# Side-chain substitutions in a nanobody against a heavy-metal-associated protein

The starting design is a 125-residue nanobody (VHH) that settles into no well-defined position on its target, a heavy-metal-associated protein from Halomicrobium. All structures and binding outcomes here are predictions, with no affinity measurements behind them.

Target: MSKFIIDVDGMVCRNCEEMVEEEIANQCCIETVAADAPADEVAVAGPVSAIESVVETIESLGYTVED

Starting nanobody: QVQLVESGGGSVQAGGSLRLSCAASGRTVNIIQMAWFRQAPGKERENVAVINWNINKAYYAESVKGRFTISRDNAKNTVYLQMNSLKPEDTAVYYCAAVLPGRESSGGGRFSIYWGQGTQVTVSS

The predicted pose of the binder on its target:
């Protein structure tokens, strides 16, 4: 299992963190997720193979994932 | 540019209900979410509810879960806040907010938040 940090733009509120965490946590094989809106980061623990689906989930909410 | 107009505020006895409305106009096609915030005297502004436009799901602050409902009217770019079982601690100025992608950015796609003027809600015991 790996831990990875995704840079995310657009999380402007407290409930935005909870929204991102809930939608990512609903995916298969995610161990943990923590969104930090002030830092523009989402920290995820899970298989490296889940990275693409996590990014797609974040983008489906209308946020921007940065490299 | 987006303009937000709130309505529906007022005074009510504890246990009562109010329905706030927020109508968005202007360049609304890019709205990704809308939210209600409130600010009570001497307190920081807090996010009360948010509804994501893309997935049409709502999220609430713990203090209002089960009592408040945010909803949208897709045809009018309008959101509502139905407030039930009101308590004196719900007394605040309520603000509508809309989140859109920024049109100009030096940081690679920062988002803009637009605010309404605020509407007063007063709950008497």
């Amino acid at each position: 299992m790996s831990k990875f940090i995704i840079d995310v733009d657009g999380m402007v509120c407290r409930n935005c963190e909870e929204m991102v965490e809930e939608e990512i946590a609903n995916q298969c094989c995610i161990e943990t997720v923590a969104a930090d809106a002030p830092a523009d980061e989402v920290a995820v623990a899970g298989p490296v193979s889940a990275i693409e689906s996590v990014v797609e989930t974040i983008e489906s909410l209308g946020y921007t994932v940065e490299d | 540019q987006v303009q937000l107009v709130e309505s529906g505020g007022g005074s009510v006895q504890a246990g009562g209900s109010l329905r706030l409305s927020c109508a968005a106009s202007g360049r609304t096609v890019n709205i990704i979410q809308m939210a209600w915030f409130r600010q009570a005297p001497g307190k920081e502004r807090e996010n009360v509810a948010v509804i994501n436009w893309n997935i049409n799901k709502a999220y609430y602050a713990e203090s209002v879960k089960g009592r408040f409902t945010i909803s949208r009217d897709n045809a009018k770019n309008t959101v509502y806040l139905q407030m039930n079982s009101l308590k004196p601690e719900d007394t605040a100025v309520y603000y509508c907010a809309a989140v859109l992608p920024g049109r100009e950015s030096s940081g690679g796609g920062r988002f803009s938040i637009y605010w309404g003027q605020g509407t007063q809600v007063t709950v008497s015991s």

Residues are numbered sequentially along each chain, not by an antibody scheme. Each step modifies the baseline, meaning the best design so far, and every substitution is in the nanobody.

## Step 1: V99L/P101L

Checked in silico, V99L/P101L looks like an upgrade. The nanobody now has a defined pose, with Leu99 in CDR3 resting against the target's loop residue Val12, while Leu101 makes no lasting contact. Leucine reaches farther than valine, and removing proline frees the backbone, so either change could be responsible. Both enter the baseline.

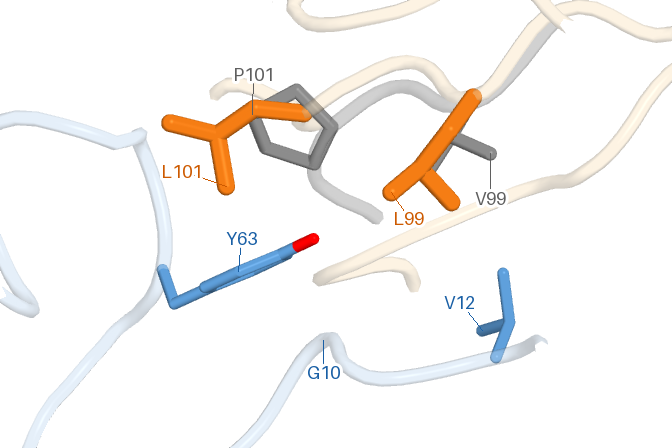
V99L/P101L beside the target's Gly10, Val12 and Tyr63, with old side chains gray, new ones orange and target residues blue. Throughout, dashed lines are the polar contacts of just the one model drawn; some don't hold up in repeat predictions, and the text doesn't count them.

## Step 2: K57N

The modelled interface with K57N is likely far worse than the baseline's. Lys57 in CDR2 lies against Glu23 on a target helix and forms a salt bridge with it. Asparagine is shorter and uncharged, which may explain why the pose becomes uncertain. Lysine stays.

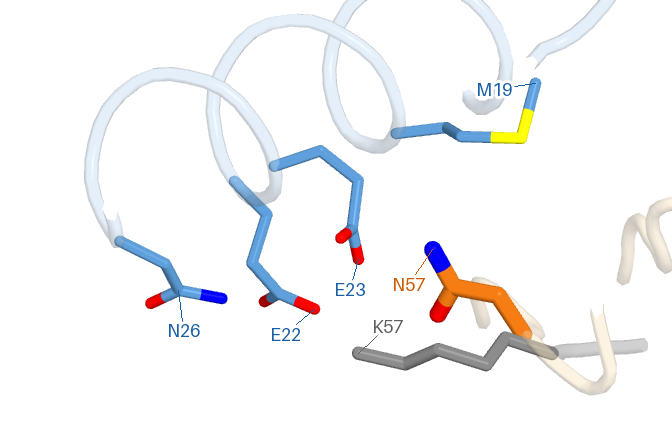
K57N laid onto the baseline pose, near the target's Met19, Glu22, Glu23 and Asn26.

## Step 3: A58P/F111N

Applied to the baseline, A58P/F111N is predicted to disfavor binding. Ala58 in CDR2 has no stable contact, whereas Phe111 in CDR3 covers the target's Asp9, Gly10, Tyr63 and Thr64. The variant has no reliable pose and is dropped. Proline may distort CDR2, or the lost ring may matter; this pair cannot distinguish the two.

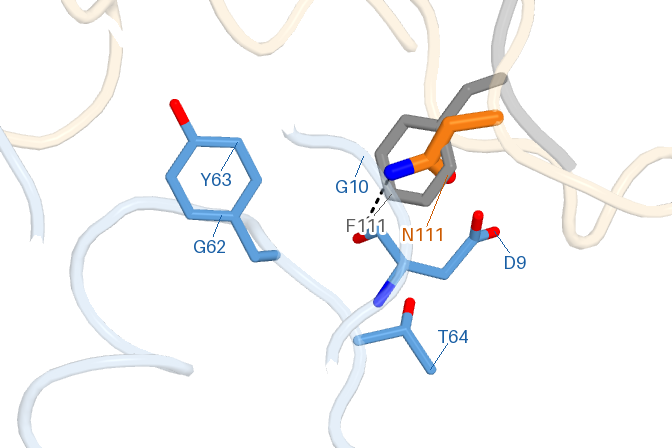
F111N near the target's Asp9, Gly10, Gly62, Tyr63 and Thr64.

## Step 4: N54F/L99I

With N54F/L99I, the nanobody is expected to bind far more loosely than the baseline. Asn54 in CDR2 hydrogen-bonds to the backbone of the target's Ser60 and touches its Leu61. Phenylalanine cannot make that bond, and isoleucine, branching nearer the backbone, may fit the target's Val12 less well than Leu99 does. No clear pose remains, and neither change is kept.

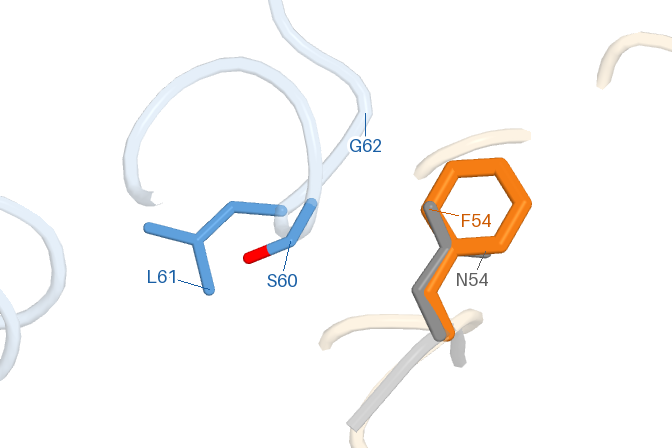
N54F near the target's Ser60, Leu61 and Gly62.

## Step 5: K57P

In silico, K57P looks like a large downgrade. The pose again becomes uncertain, and Lys57 is retained. Proline also constrains the backbone, but what it shares with asparagine is the inability to form a salt bridge with the target's Glu23. That common loss is the simplest explanation for both results.

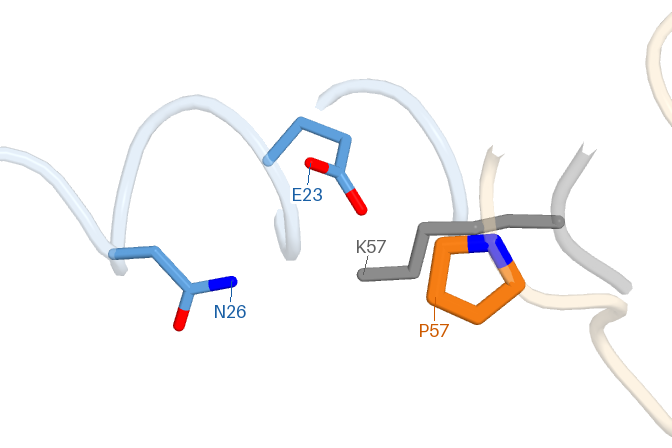
K57P laid onto the baseline pose, near the target's Glu23 and Asn26.

## Step 6: N54Y

The modelled interface with N54Y is likely about equal to the baseline's. Tyr54 gives up the hydrogen bond to the target's Ser60 and lies across its Leu61 and Gly62, perhaps compensating through packing. Asn54 stays. Since an aromatic ring can fit here, suspicion in step 4 shifts toward L99I, although tyrosine is an imperfect stand-in for phenylalanine.

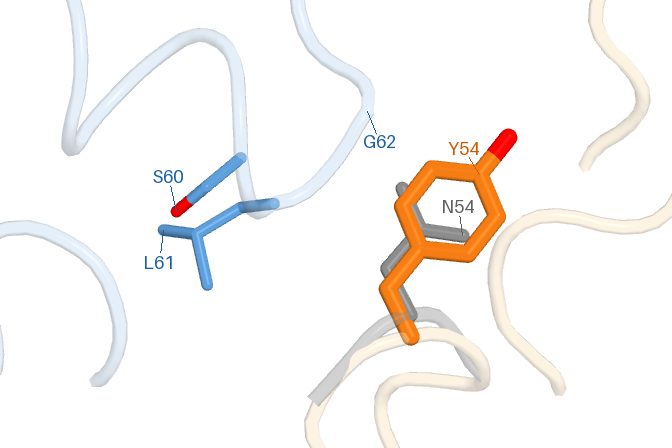
N54Y near the target's Ser60, Leu61 and Gly62.

## Step 7: Y59R

On the baseline, Y59R is predicted to disfavor binding strongly. Tyr59 in CDR2 rests on the target's helical Met19 and Glu22 and hydrogen-bonds to its Glu23. Arginine might seem suited to these acids, yet the variant has no dependable pose. A flat ring against the helix probably matters more here than charge, and tyrosine stays.

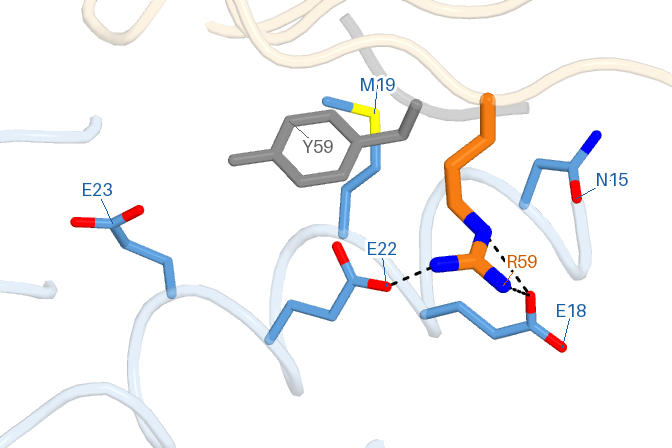
Y59R near the target's Asn15, Glu18, Met19, Glu22 and Glu23.

## Step 8: Y59R/L99V

The nanobody carrying Y59R/L99V is expected to bind far more loosely than the baseline. It lacks the ring on the target's helix, has a shorter side chain where Leu99 meets the target's Val12, and finds no settled pose. Y59R alone causes a large setback, so this discarded variant says little about valine.

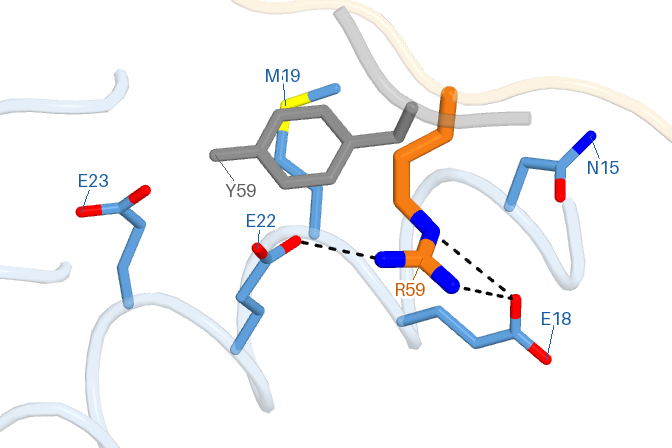
Y59R in the double variant, near the target's Asn15, Glu18, Met19, Glu22 and Glu23.

## Step 9: I55L

Checked in silico, I55L looks like a downgrade. Ile55 in CDR2 contacts both Glu23 and Leu61, on two helical stretches of the target. Leucine has the same size and similar hydrophobicity, yet leaves the pose uncertain, which suggests that the position of the branch matters. Isoleucine stays.

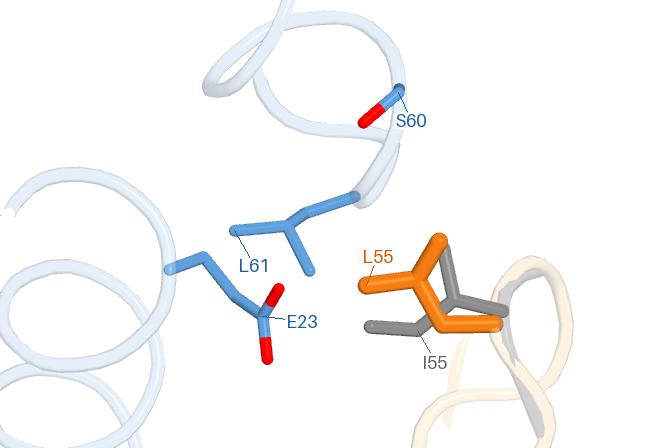
I55L near the target's Glu23, Ser60 and Leu61.

## Step 10: I32V

The modelled interface with I32V is likely better than the baseline's. Ile32 in CDR1 touches the target's loop at Gly62 and Tyr63; valine, one carbon smaller, touches only Gly62. Losing a contact does not itself explain a gain, though the smaller side chain may let the surfaces settle together. Val32 joins the baseline.

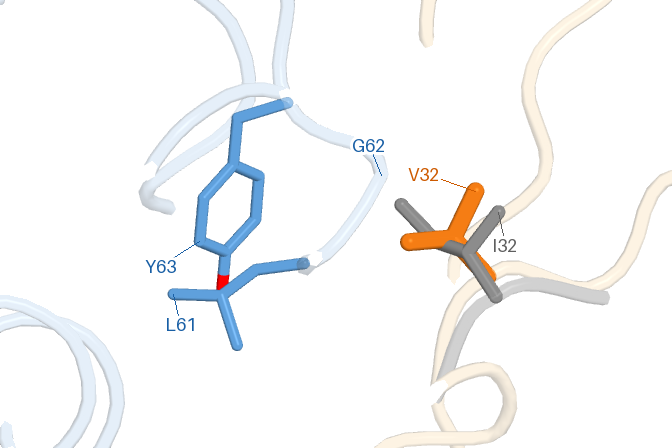
I32V near the target's Leu61, Gly62 and Tyr63.

## Step 11: V32E/L99R

Introducing V32E/L99R is predicted to disfavor binding strongly. Val32 and Leu99 make nonpolar contacts with the target's Gly62 and Val12, respectively. Burying a charge at either site would probably cost favorable interactions with water. The pose is no longer defined, and the pair is dropped with the blame unresolved.

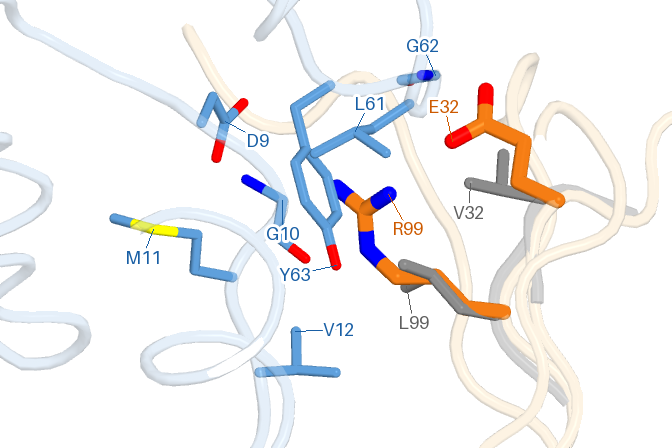
V32E/L99R laid onto the baseline pose, with target residues including Gly10, Val12, Gly62 and Tyr63.

## Step 12: N52K/L99F

With N52K/L99F, the expected result is a far looser binder than the baseline. Asn52 in CDR2 fits against the target's Met19 and Leu61 and hydrogen-bonds to the Leu61 backbone. Lysine may be too long for this role, and phenylalanine may crowd the target's Val12. No convincing pose emerges, and neither is adopted.

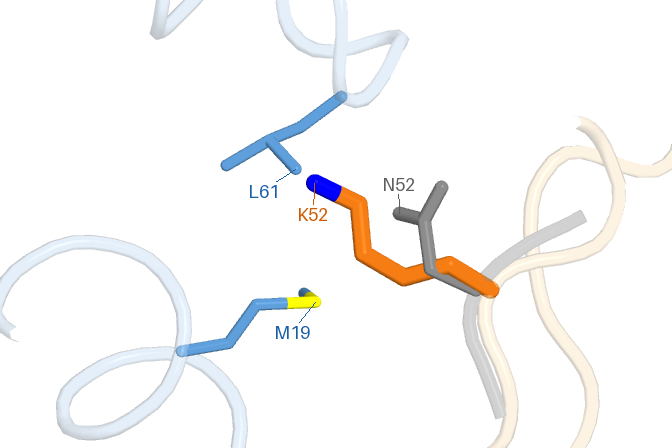
N52K laid onto the baseline pose, near the target's Met19 and Leu61.

## Step 13: G102E/F111N

In silico, G102E/F111N looks like an upgrade. Position 102 in CDR3 has no persistent contact before or after. Asn111 keeps phenylalanine's contacts with the target's Asp9 and Gly10, loses that with Tyr63, and hydrogen-bonds to the target's Gly62 backbone and to both backbone and side chain of its Thr64. Elsewhere, the nanobody's Phe37 gains contact with Cys13 and its Ile55 with Met19, while its Leu99 shifts from Val12 to Gly10.

A small amide plausibly suits these exposed polar groups, although Glu102 could help indirectly. Both are carried forward. A58P now seems the likelier problem in step 3, though the surrounding sequence differs.

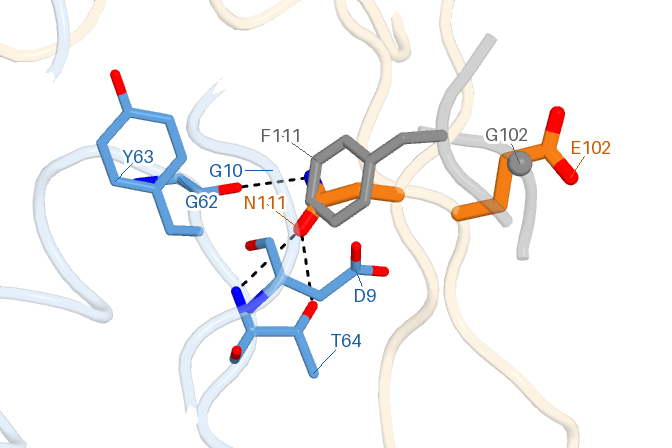
G102E/F111N with the target's Asp9, Gly10, Gly62, Tyr63 and Thr64.

## Step 14: W53F/G108R

The modelled interface with W53F/G108R is likely better than the baseline's. Neither ring at position 53 in CDR2 holds a contact with the target, and nor does Gly108 in CDR3. Arg108, however, reaches the target's C-terminal Glu66 and Asp67 and forms salt bridges with both. This is the visible candidate for the gain, but it is not tested alone. Both substitutions enter the baseline.

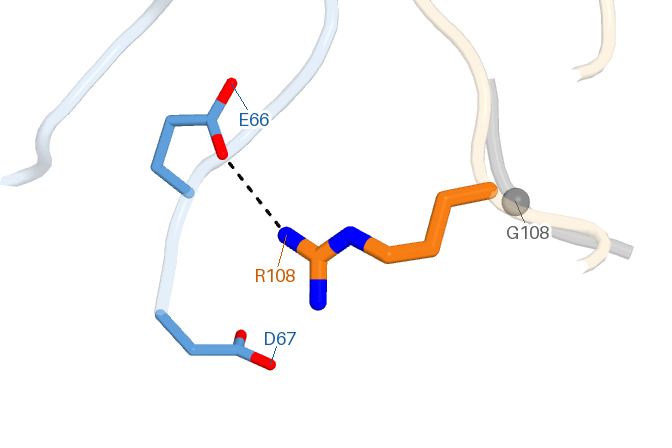
G108R near the target's Glu66 and Asp67.

## Step 15: L99N/L101R

Applied to the baseline, L99N/L101R is predicted to disfavor binding. By now Leu99 lies against the target's Gly10 and Tyr63, and Leu101 against its Gly62. Asn99 trades its packing for a hydrogen bond to the Gly10 backbone. Arg101 touches Gly62 and Tyr63 and hydrogen-bonds to the target's Thr64 and its Glu59 and Tyr63 backbones. The nanobody's Asn111 also gains a backbone hydrogen bond to the target's Asp9.

New hydrogen bonds replace bonds to water, so they may not repay the lost hydrophobic packing. Both leucines stay.

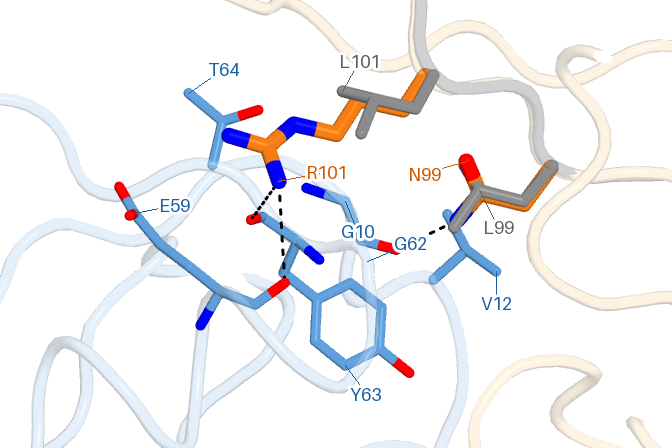
L99N/L101R with the target's Gly10, Val12, Glu59, Gly62, Tyr63 and Thr64.

## Step 16: V32I/V50Y

The nanobody carrying V32I/V50Y is expected to bind far more loosely than the baseline. Ile32, like valine, touches the target's Gly62. In CDR2, Val50 sits against the target's Cys13 and Asn15, whereas Tyr50 contacts Asn15, Cys16 and Met19 and hydrogen-bonds to the Asn15 backbone. The nanobody's Asn54 gains contact with Leu61, but its Gln33 loses packing on Tyr63 and its Tyr59 on Glu18.

The bulky ring may displace its neighbors, and reversing step 10 may add to the cost. Both valines stay.

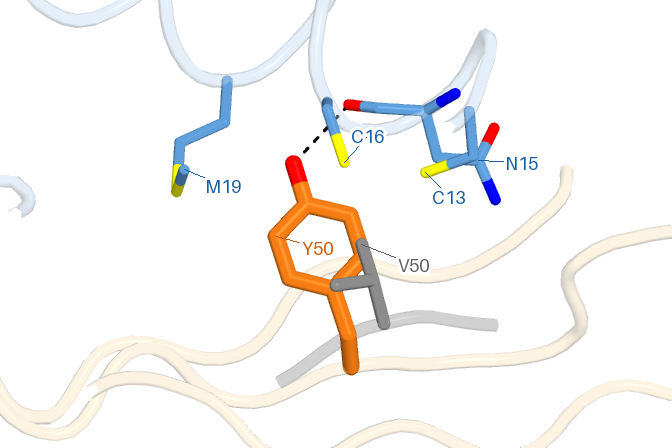
V50Y near the target's Cys13, Asn15, Cys16 and Met19.

## Step 17: Y59H/R108T

Checked in silico, Y59H/R108T looks like a wash. Tyr59 at this stage rests on the target's Glu18, Met19 and Glu22 and hydrogen-bonds to Glu22. Histidine preserves all of this and adds the target's Asn15, consistent with a preference for a polar ring. Thr108 loses arginine's salt bridges, so either they contribute little or histidine offsets their loss. The baseline is unchanged.

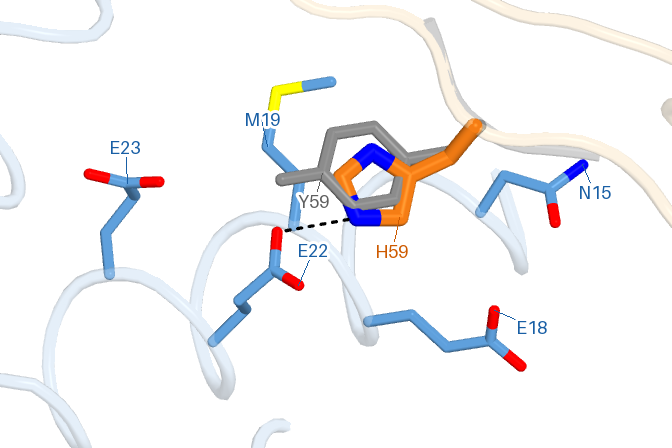
Y59H near the target's Asn15, Glu18, Met19, Glu22 and Glu23.

## Step 18: L101K/E104L

The modelled interface with L101K/E104L likely matches the baseline's. Lys101 keeps leucine's contact with the target's Gly62 and adds a hydrogen bond to its Tyr63 backbone, while position 104 in CDR3 has no regular contact either way. The pair is not adopted. This apparent tolerance of a positive charge at 101 points toward L99N as the liability in step 15, without isolating it.

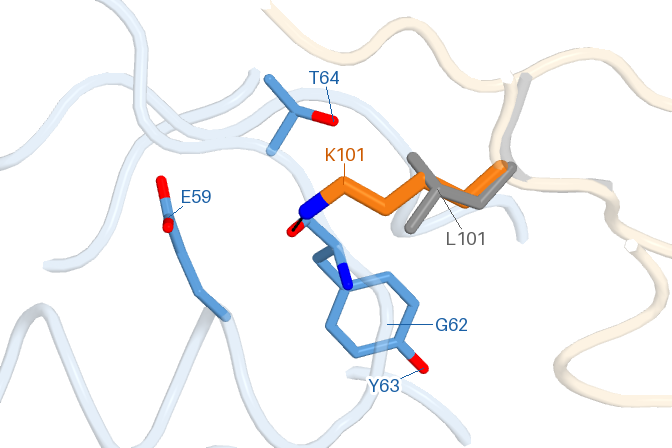
L101K near the target's Glu59, Gly62, Tyr63 and Thr64.

## The resulting design

The best design is that of step 14, carrying I32V/W53F/V99L/P101L/G102E/G108R/F111N. It is predicted to bind far better than the start, with moderate confidence in the modelled interface.

Final nanobody: QVQLVESGGGSVQAGGSLRLSCAASGRTVNIVQMAWFRQAPGKERENVAVINFNINKAYYAESVKGRFTISRDNAKNTVYLQMNSLKPEDTAVYYCAALLLERESSGRGRNSIYWGQGTQVTVSS

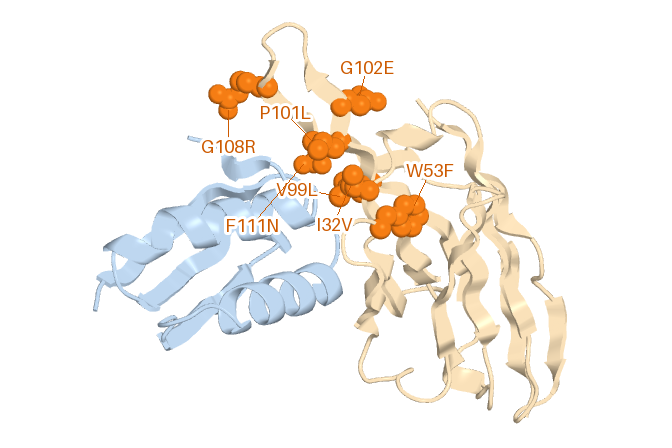
The final complex, with the target pale blue, the nanobody pale orange and side chains that differ from the start as orange spheres.

## What the target wants from a binder

Along the target's helices, the predictions favor a closely fitted CDR2. The best evidence supports a positive Lys57 opposite Glu23, a branched Ile55 against Met19, Glu23 and Leu61, and a polar ring at 59, tyrosine or probably histidine, over Glu18, Met19 and Glu22. Paired substitutions more tentatively support a compact Val50 and Asn52, while position 54 accepts asparagine or tyrosine. The nanobody's Phe37, Asn47 and Ala61 in the framework, Gln33 in CDR1 and Ile113 in CDR3 also make contacts, but remain untested.

Over the target's loops, the predictions favor modest nonpolar side chains: Val32 against Gly62 and Leu99 against Gly10 and Tyr63. Every replacement of Leu99 fares worse, though always alongside another change. At the target's polar edge, they appear to favor a small hydrogen-bonding Asn111 beside Thr64, with Arg108 near Glu66 and Asp67 a possible but dispensable aid.

The predictions argue against removing the charge at 57, replacing the ring at 59 with arginine, or moving the branch at 55. Less certainly, they discourage proline at 58, bulk at 50 or 52, and charge at 32 or 99. On this surface, additional hydrogen bonds appear to be no dependable substitute for a good fit.